Scientist: The target is fatty acid binding protein 10b, liver basic, from Petromyzontidae, possibly one domain of it.
Target sequence: MAFNGKWKLISTDNYDEFMKICKFPDDVIAKGRDAVTETTIEQTGDKFVVKAVTNGKEVVNSFTLGQETSLTGTLGTSAKCIAVLEGGKLIYKVDKLTHTQEVKGDELIENVTAGNVTMIRKHKRVA
Starting binder, a nanobody, numbered straight along the chain: EVQLVESGGGLVQAGGSLRLSCVASGISLGGSYLAWYRQPPGNERDWVATITALGTDYADSVKGRFTVSRDNAKNTLYLQMNSLEPEDTATYYCWDFLRLIWGQGTLVTVSS

The predicted pose of the binder on its target:
């Protein structure tokens, strides 16, 4: 299970542009720029349990591929969506947001798109 | 059809109170990142307050005077505004991050 493990966020490309198109306040943008994020992923068959801890705050999502469920993002959003796995990519679409995750070696590559702006978050395996 | 509609604005004297409502149709507000912004005459929209699944937050200028809340059964976001001052005069908008939409706005005028 390629996603299984503990992952630490090491870089975020296009962060400021993404946060501004989503209309977040400047102080929220500033606090998030240096946020420390560690994510644990457990996949068993089609079932995922994903625990993200950002600056000590925990968000846990449990879902089954192809099954609609409520997912909470690290920005505090919660919406119903269906996660699918295509060509090794885990894909969620929630209204105008698209989120993809893919494991490449020891890196987890995460793309978050709103409108025409994509933020790219890279994570390194730490366990 | 997805839309947000604000109401509850009006003319109020300084020191008074108003409660604004933002009613959603076509979507559920529960769990979304929702915010109140305000646009004073001739100025840009300023952030006022945020409510998410993880909690609430406020601009320094309104802390202790304004309270954001939501009622999921009524699919409504609220802003309780107390101890209003003339600088609170603005058009108030609700914002839904997941849908990237604004409401139409409701005007609040605070007279001295």
């Amino acid at each position: 299970m390629a996603f299984n493990g503990k992952w630490k966020l090491i870089s975020t490309d296009n962060y400021d542009e993404f946060m501004k198109i989503c209309k977040f306040p400047d102080d929220v943008i500033a606090k998030g720029r240096d946020a420390v994020t560690e994510t644990t992923i457990e996949q068993t068959g089609d079932k995922f349990v994903v625990k993200a801890v950002t600056n000590g705050k925990e968000v846990v999502n449990s879902f089954t591929l192809g099954q609609e469920t409520s997912l909470t993002g690290t920005l505090g959003t919660s919406a119903k969506c269906i996660a699918v796995l295509e060509g090794g990519k885990l894909i969620y679409k929630v209204d105008k947001l698209t989120h993809t995750q893919e494991v490449k070696g020891d890196e987890l590559i995460e793309n978050v798109t709103a409108g025409n702006v994509t933020m790219i978050r890279k994570h390194k395996r730490v366990a | 059809e997805v839309q947000l509609v604000e109401s509850g604005g009006g003319l109020v004297q300084a020191g008074g109170s108003l409660r604004l409502s933002c009613v959603a149709s076509g979507i559920s507000l529960g769990g979304s990142y929702l915010a109140w912004y305000r646009q004073p005459p001739g100025n840009e929209r300023d952030w006022v307050a945020t409510i998410t699944a993880l909690g609430t937050d406020y601009a320094d200028s309104v802390k202790g005077r304004f309270t954001v809340s939501r009622d999921n059964a009524k699919n409504t976001l609220y802003l309780q505004m107390n101890s209003l001052e003339p600088e609170d005069t603005a058009t108030y908008y609700c914002w839904d991050f997941l849908r990237l939409i604004w409401g139409q706005g409701t005007l609040v005028t605070v007279s001295s």
Every structure and every binding effect discussed here is computed; none has been measured.

Scientist: Take L100A, in the binder's CDR3. In the starting design, Leu100 packs against the target's Cys22 and Lys96. Would the binder bind better or worse after this substitution?

Colleague: Worse, by the predictions, so the starting design stays the best design so far. No reliable placement emerges for Ala100. Alanine is much smaller than leucine, so it probably leaves part of that nonpolar contact unfilled.

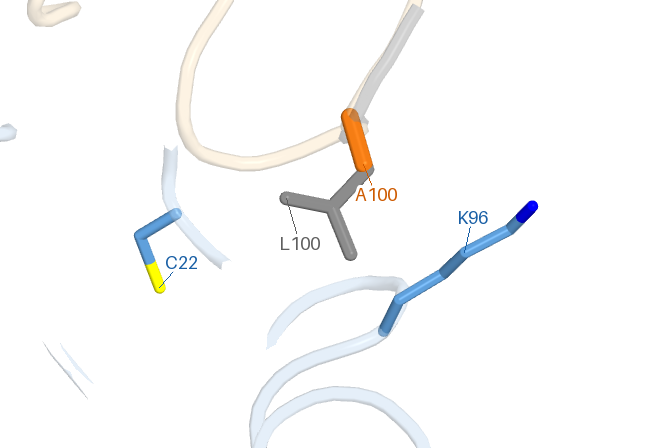
Close-up of L100A laid onto the earlier design's pose, with the old side chain in gray, the new one in orange and the target's Cys22 and Lys96 in blue. Dashes in these pictures mark polar contacts in a single prediction; the text goes by what most predictions agree on, which may be fewer bonds.

Scientist: Back on the starting design, consider Y33Q in CDR1. Tyr33 rests against Phe24, in a loop of the target. Does the substitution damage the interface?

Colleague: Yes, predicted binding suffers badly, and the starting design is kept. The model gives no dependable position for Gln33. Glutamine is polar and has no aromatic ring, so it is probably a poorer partner for the target's phenylalanine.

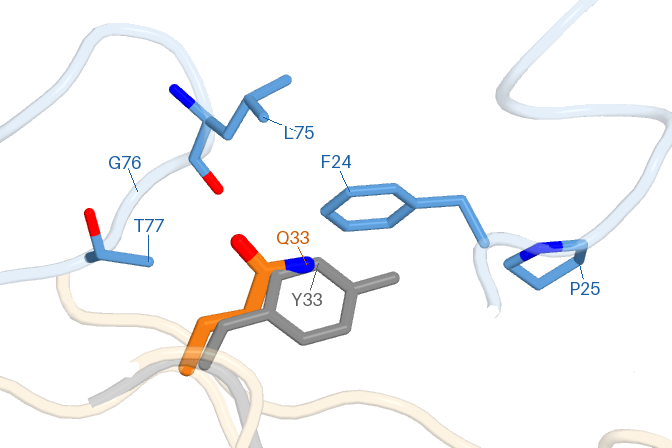
Close-up of Y33Q laid onto the earlier design's pose, with the target's Phe24, Pro25, Leu75, Gly76 and Thr77.

Scientist: Now R99E, in CDR3 of the same starting design. Arg99 packs on the target's Asp95 and forms a salt bridge with it. Does glutamate improve complementarity there?

Colleague: No, binding is predicted to worsen, and the substitution isn't carried forward. Glu99 has no pose that can be trusted. The likely reason is charge: an attractive pair becomes two acidic side chains that would repel each other.

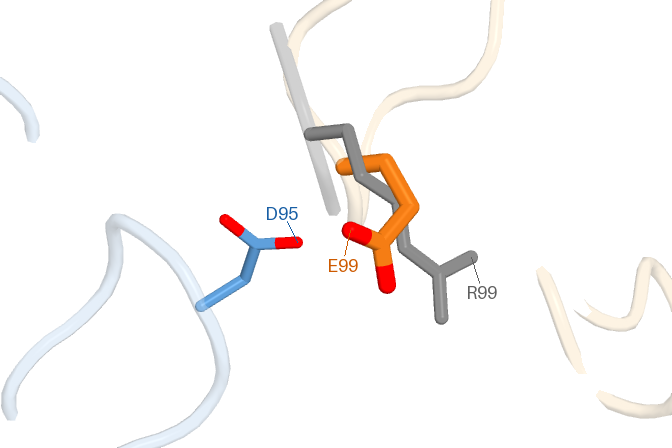
Close-up of R99E laid onto the earlier design's pose, with the target's Asp95.

Scientist: What about L54K, in CDR2? Leu54 of the starting design packs on Gly76, in a target strand. Is binding enhanced by this variant?

Colleague: No, it is strongly diminished in the predictions, so Leu54 remains. Where Lys54 would sit is unclear. Lysine is charged and prefers water, so it probably replaces a nonpolar contact poorly.

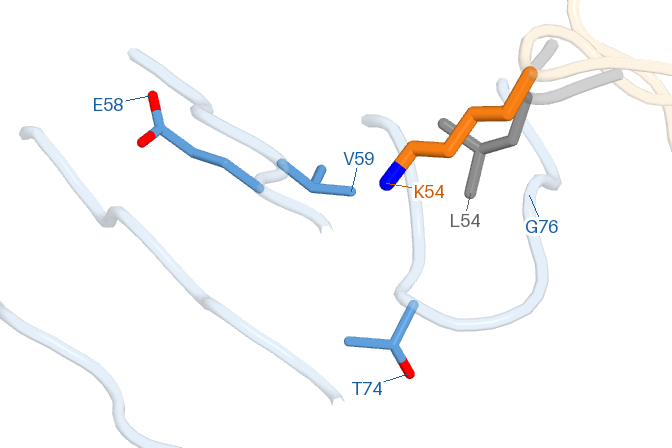
Close-up of L54K laid onto the earlier design's pose, with the target's Glu58, Val59, Thr74 and Gly76.

Scientist: Return to Leu100 in the starting design, beside the target's Cys22 and Lys96, and make it valine: L100V. How do you rate that?

Colleague: Harmful, most likely, and the best design so far is unchanged. Val100 isn't placed with confidence either. Valine is still nonpolar but shorter than leucine, which suggests that the side chain's reach matters here as well as its oily character.

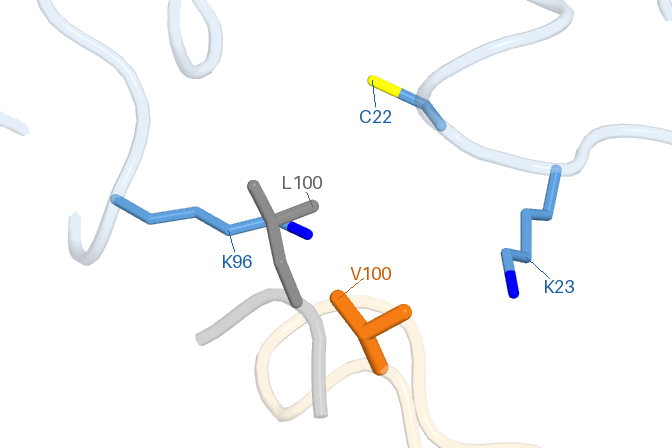
Close-up of L100V, with the target's Cys22, Lys23 and Lys96.

Scientist: The next variant pairs two substitutions on the starting design: G31L in CDR1 and L98R in CDR3. Gly31 makes a backbone-to-backbone hydrogen bond with the target's Ser78, while Leu98 packs on its Thr77 and Ala79. How does the pair change affinity?

Colleague: It probably lowers it a great deal, so neither substitution is kept. Neither new residue has a convincing pose. A charged arginine is likely a poor replacement for leucine in a nonpolar contact, but the two changes came together, so the loss can't be assigned to either.

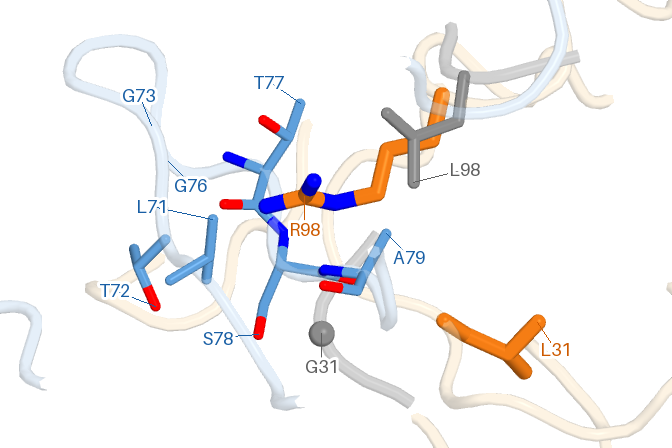
Close-up of G31L and L98R laid onto the earlier design's pose, with the target's Leu71, Thr72, Gly73, Gly76, Thr77, Ser78 and Ala79.

Scientist: Then change Leu98 alone, to methionine: L98M, still on the starting design, where Leu98 packs on the target's Thr77 and Ala79. Better or worse?

Colleague: Worse, according to the predictions, and Leu98 stays. Met98 has no well-supported arrangement, so the contacts don't explain the drop. Methionine is also nonpolar, so hydrophobic character alone is apparently not enough; its more flexible chain may fit less well.

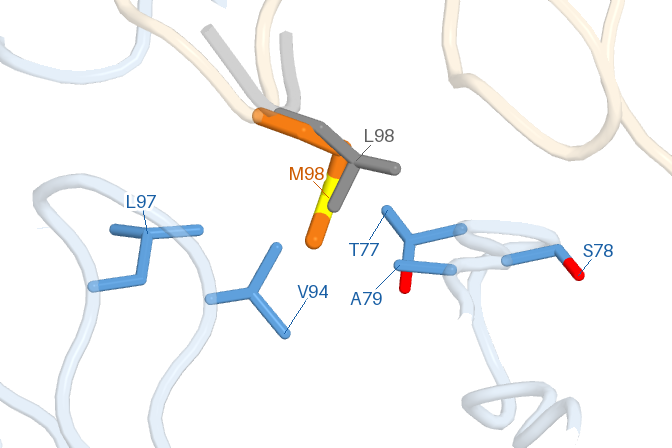
Close-up of L98M, with the target's Thr77, Ser78, Ala79, Val94 and Leu97.

Scientist: Elsewhere in CDR1 of the starting design, Leu29 has no lasting contact with the target. Would L29F damage the interface?

Colleague: No, it likely benefits binding, and this variant becomes the best design so far. Yet Phe29 has no lasting target contact either, so the contacts don't explain the gain. An indirect effect within the binder is possible, but nothing here shows one.

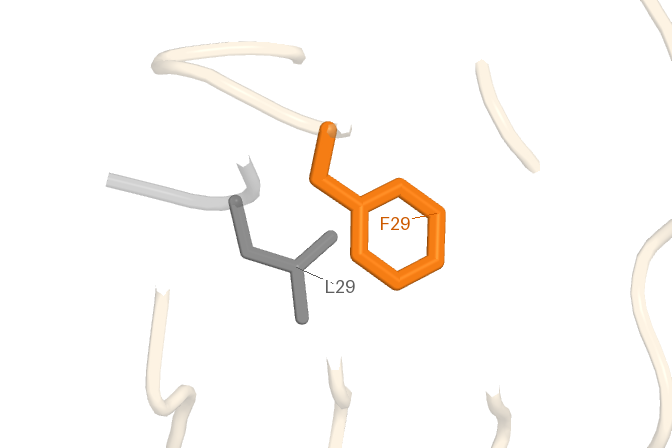
Close-up of L29F, with no target residue close enough to be drawn.

Scientist: With Phe29 in place, look at A53W in CDR2. Ala53 makes a backbone-to-backbone hydrogen bond with the target's Gly76. Does tryptophan improve complementarity?

Colleague: No, predicted binding worsens, so Ala53 is retained. Trp53 keeps that backbone bond and also packs on the target's Thr72, Gly76 and Ser78. The added contacts therefore don't account for the result. Fitting such a bulky side chain may cost more than its contacts return.

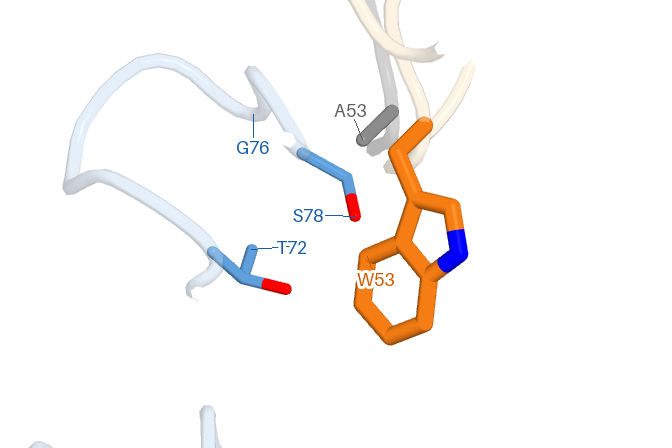
Close-up of A53W, with the target's Thr72, Gly76 and Ser78.

Scientist: Tyr33 again, still against the target's Phe24, but now with a very conservative substitution, Y33F. Is binding enhanced?

Colleague: No, it is predicted to be far weaker, and the Phe29 design stays in front. Phe33 isn't confidently positioned. The aromatic ring survives and only the hydroxyl is lost, so that polar group probably matters, although the contacts don't show what it does.

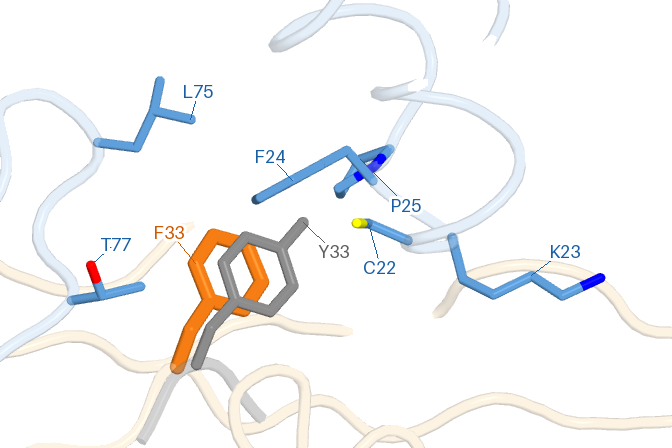
Close-up of Y33F, with the target's Cys22, Lys23, Phe24, Pro25, Leu75 and Thr77.

Scientist: In the best design so far, Leu100 packs on the target's Lys96 and Ala114. Rate L100H.

Colleague: Very harmful, most likely, so leucine is kept. No credible pose appears for His100. Histidine is more polar than leucine and probably suits this nonpolar contact less well.

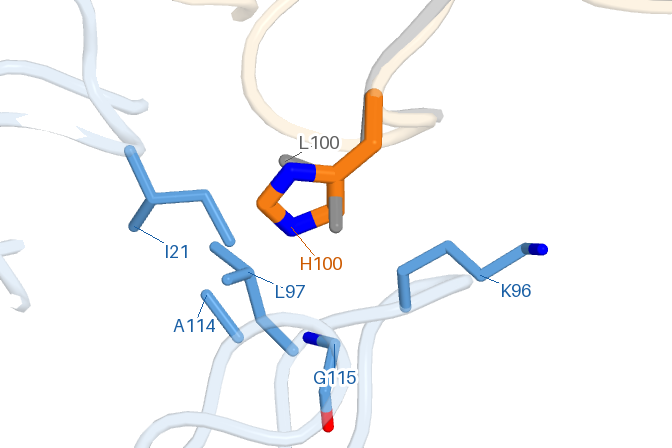
Close-up of L100H laid onto the earlier design's pose, with the target's Ile21, Lys96, Leu97, Ala114 and Gly115.

Scientist: Here is another pair on the Phe29 design: Y33E in CDR1 and F97G in CDR3. Tyr33 packs on the target's Phe24, and Phe97 on its Cys22 and Leu97. How do they change affinity?

Colleague: Together they probably lower it sharply, and both are dropped. The model is unsure of both new residues. Glutamate brings a charge and glycine removes a whole aromatic side chain, so both likely weaken nonpolar packing, but their shares can't be separated.

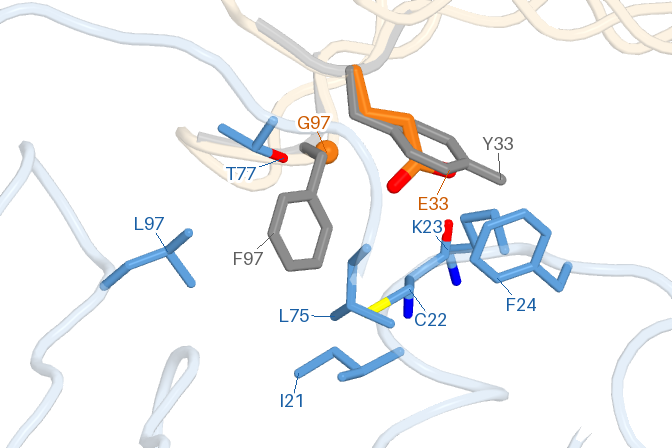
Close-up of Y33E and F97G laid onto the earlier design's pose, with the target's Ile21, Cys22, Lys23, Phe24, Leu75, Thr77 and Leu97.

Scientist: Try L98F on the Phe29 design. There Leu98 packs on the target's Thr77, Ala79 and Val94, and its backbone hydrogen-bonds with the backbone of Lys96. Better or worse?

Colleague: Better, by a wide predicted margin, so Phe98 joins Phe29 in the best design so far. Phe98 keeps those contacts and adds packing on the target's Ser78 and Leu97. Nearby, the binder's Ser32 gains hydrogen bonds to the backbone of the target's Gly76 and Ser78, while Gly31 loses its own bond to Ser78. The larger aromatic side chain probably covers more of this patch.

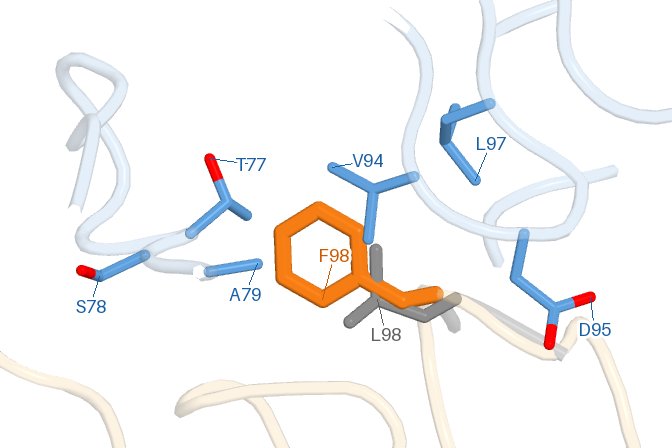
Close-up of L98F, with the target's Thr77, Ser78, Ala79, Val94, Asp95 and Leu97.

Scientist: Building on that, one variant combines L54H in CDR2 with F98W in CDR3. Leu54 packs on the target's Gly76; Phe98 packs on its Thr77, Ser78, Ala79, Val94 and Leu97 and has the backbone bond to Lys96. Does this damage the interface?

Colleague: Yes, binding likely suffers severely, and neither substitution is carried forward. His54 and Trp98 both lack a dependable placement. Histidine is more polar than leucine and tryptophan is bulkier than phenylalanine; either could contribute, and the pair doesn't show which does.

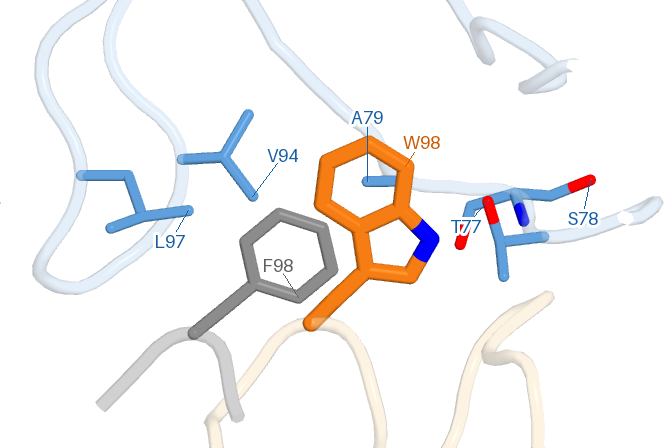
Close-up of F98W, with the target's Thr77, Ser78, Ala79, Val94 and Leu97.

Scientist: Now Phe98 alone, with the same contacts, cut back to glycine: F98G. Does that improve complementarity?

Colleague: No, predicted binding worsens greatly, so Phe98 stays. Gly98 has no clear position against the target. Glycine has no side chain to pack, which probably leaves the patch uncovered.

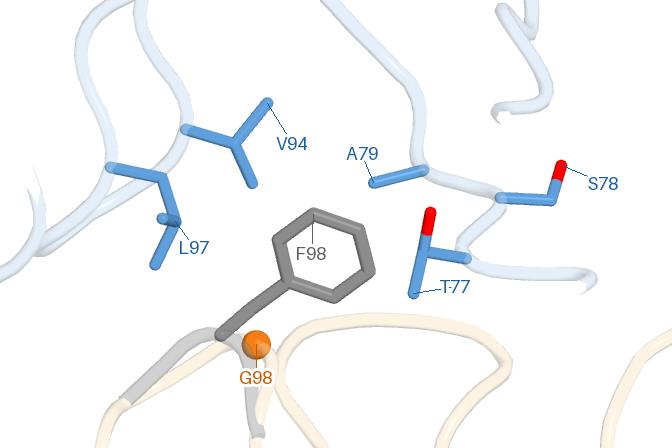
Close-up of F98G laid onto the earlier design's pose, with the target's Thr77, Ser78, Ala79, Val94 and Leu97.

Scientist: In the best design so far, Tyr33 packs on the target's Thr77 as well as Phe24. Is binding enhanced by Y33L?

Colleague: No, it is predicted to be much diminished, and tyrosine is retained. Leu33 still packs on Phe24 but not on Thr77. The binder's Ser32 also loses its hydrogen bonds to the target's Gly76 and Ser78, though Gly31 regains a backbone bond to Ser78. Leucine is nonpolar but lacks both ring and hydroxyl, and probably can't stand in for tyrosine.

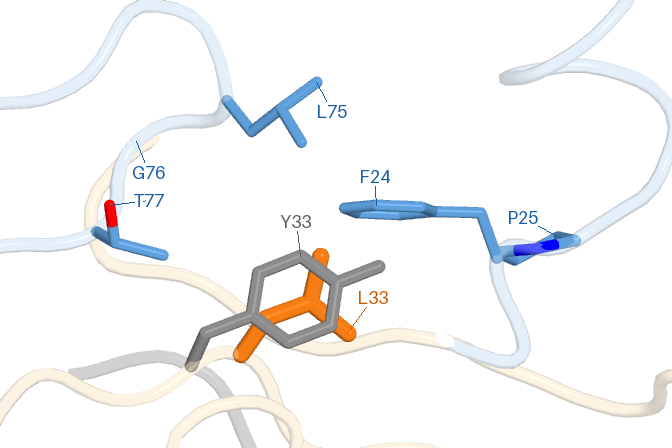
Close-up of Y33L, with the target's Phe24, Pro25, Leu75, Gly76 and Thr77.

Scientist: Next, Y33V in CDR1 together with T52N in CDR2. Tyr33 has the contacts just described, and Thr52 packs on the target's Gly76. How would you rate this pair?

Colleague: Strongly harmful, most likely, so the best design so far is unchanged. Neither Val33 nor Asn52 settles into a pose worth relying on. Valine is far smaller than tyrosine and probably packs less well, but the part played by Asn52 can't be isolated.

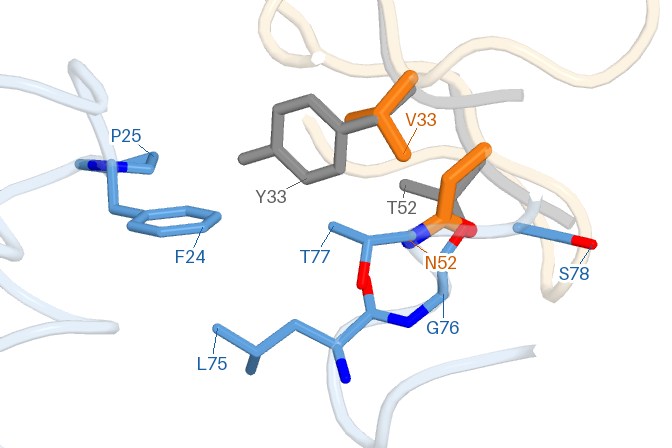
Close-up of Y33V and T52N laid onto the earlier design's pose, with the target's Phe24, Pro25, Leu75, Gly76, Thr77 and Ser78.

Scientist: What does F98N do to affinity? Phe98 still covers the target's Thr77, Ser78, Ala79, Val94 and Leu97, with its backbone bonded to Lys96.

Colleague: It probably lowers it substantially, and Phe98 remains. Asn98 packs only on Val94 and Leu97, and the backbone bond to Lys96 is gone. The binder's Ala53 also loses its packing on Gly76, and Leu100 its packing on Leu97. A small polar side chain is likely a poor match for this largely nonpolar patch.

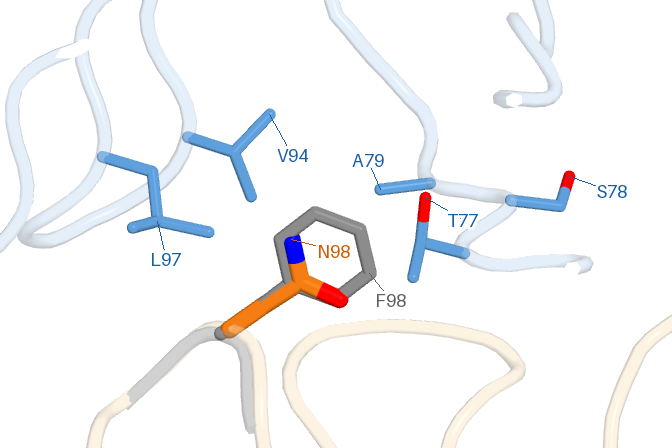
Close-up of F98N, with the target's Thr77, Ser78, Ala79, Val94 and Leu97.

Scientist: Consider S32V in CDR1 with L54F in CDR2, again on the best design so far. Ser32 packs on the target's Ser78, bonds to it backbone to backbone, and uses its side chain to hydrogen-bond to the backbone of Gly76 and Ser78. Leu54 packs on Gly76. Better or worse?

Colleague: Better, the predictions say, and both substitutions are carried forward. Val32 keeps the backbone bond and the packing on Ser78 but gives up the side-chain hydrogen bonds. Phe54 reaches the target's Lys57, Thr72, Thr74, Leu75 and Gly76. The binder's Asp57 also no longer sits close to the target's Asp27, a pairing of like charges. The broader aromatic packing probably helps, but the two substitutions weren't separated.

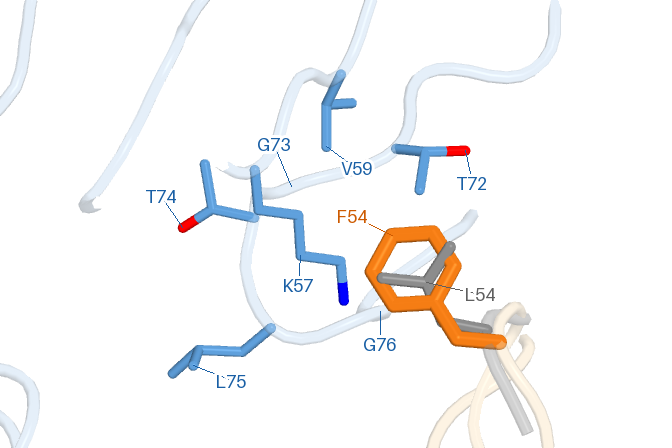
Close-up of L54F, with the target's Lys57, Val59, Thr72, Gly73, Thr74, Leu75 and Gly76.

Scientist: Which design is the overall best, then?

Colleague: This one, carrying L29F, S32V, L54F and L98F. It is predicted to bind far better than the starting design.
Final binder: EVQLVESGGGLVQAGGSLRLSCVASGISFGGVYLAWYRQPPGNERDWVATITAFGTDYADSVKGRFTVSRDNAKNTLYLQMNSLEPEDTATYYCWDFFRLIWGQGTLVTVSS

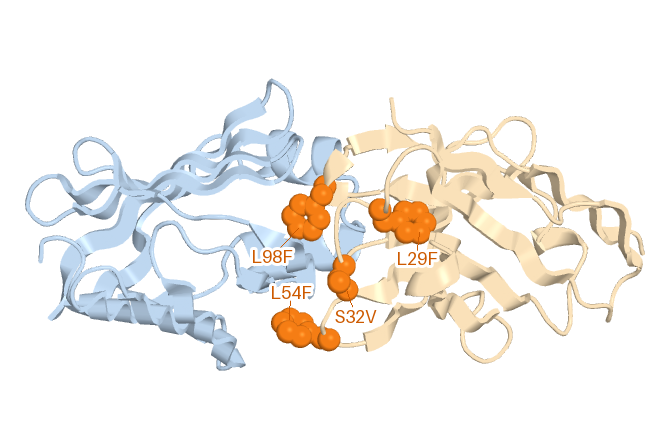
The whole final complex, with the target in pale blue, the binder in pale orange and the side chains that differ from the start shown as orange spheres.

Scientist: What does this target want from a binder?

Colleague: Above all, the predictions favor a phenylalanine at position 98, lying over the target's Thr77, Ser78, Ala79, Val94 and Leu97. Leucine is workable there but weaker, and methionine is worse than leucine. Glycine and asparagine lose far more. Arginine and tryptophan also appear in poor variants, but only alongside other substitutions.

Position 33 calls for tyrosine, beside the target's Phe24 and Thr77. Glutamine, phenylalanine and leucine each fail on their own, so neither a ring nor an oily side chain is enough by itself. Position 100 favors leucine, near the target's Lys96, Leu97 and Ala114; avoid shortening it to alanine or valine, or making it histidine. At 99, keep a positive charge facing the target's Asp95 and avoid an acidic one.

In CDR2, lysine at 54 is a poor choice. Phenylalanine looks promising across the target's Thr72 to Gly76 stretch, though it was tested only together with S32V, so the value of valine at 32 is equally unsettled. Position 53 favors a small alanine over tryptophan, even though tryptophan makes more contacts. Phenylalanine at 29 is also favored, for reasons the contacts don't reveal.

Tyr37, Trp47, Trp95 and Trp102 also touch the target in the final design, around its Cys22 to Pro25 segment. None of them was varied, so keeping them is the cautious choice rather than a tested lesson.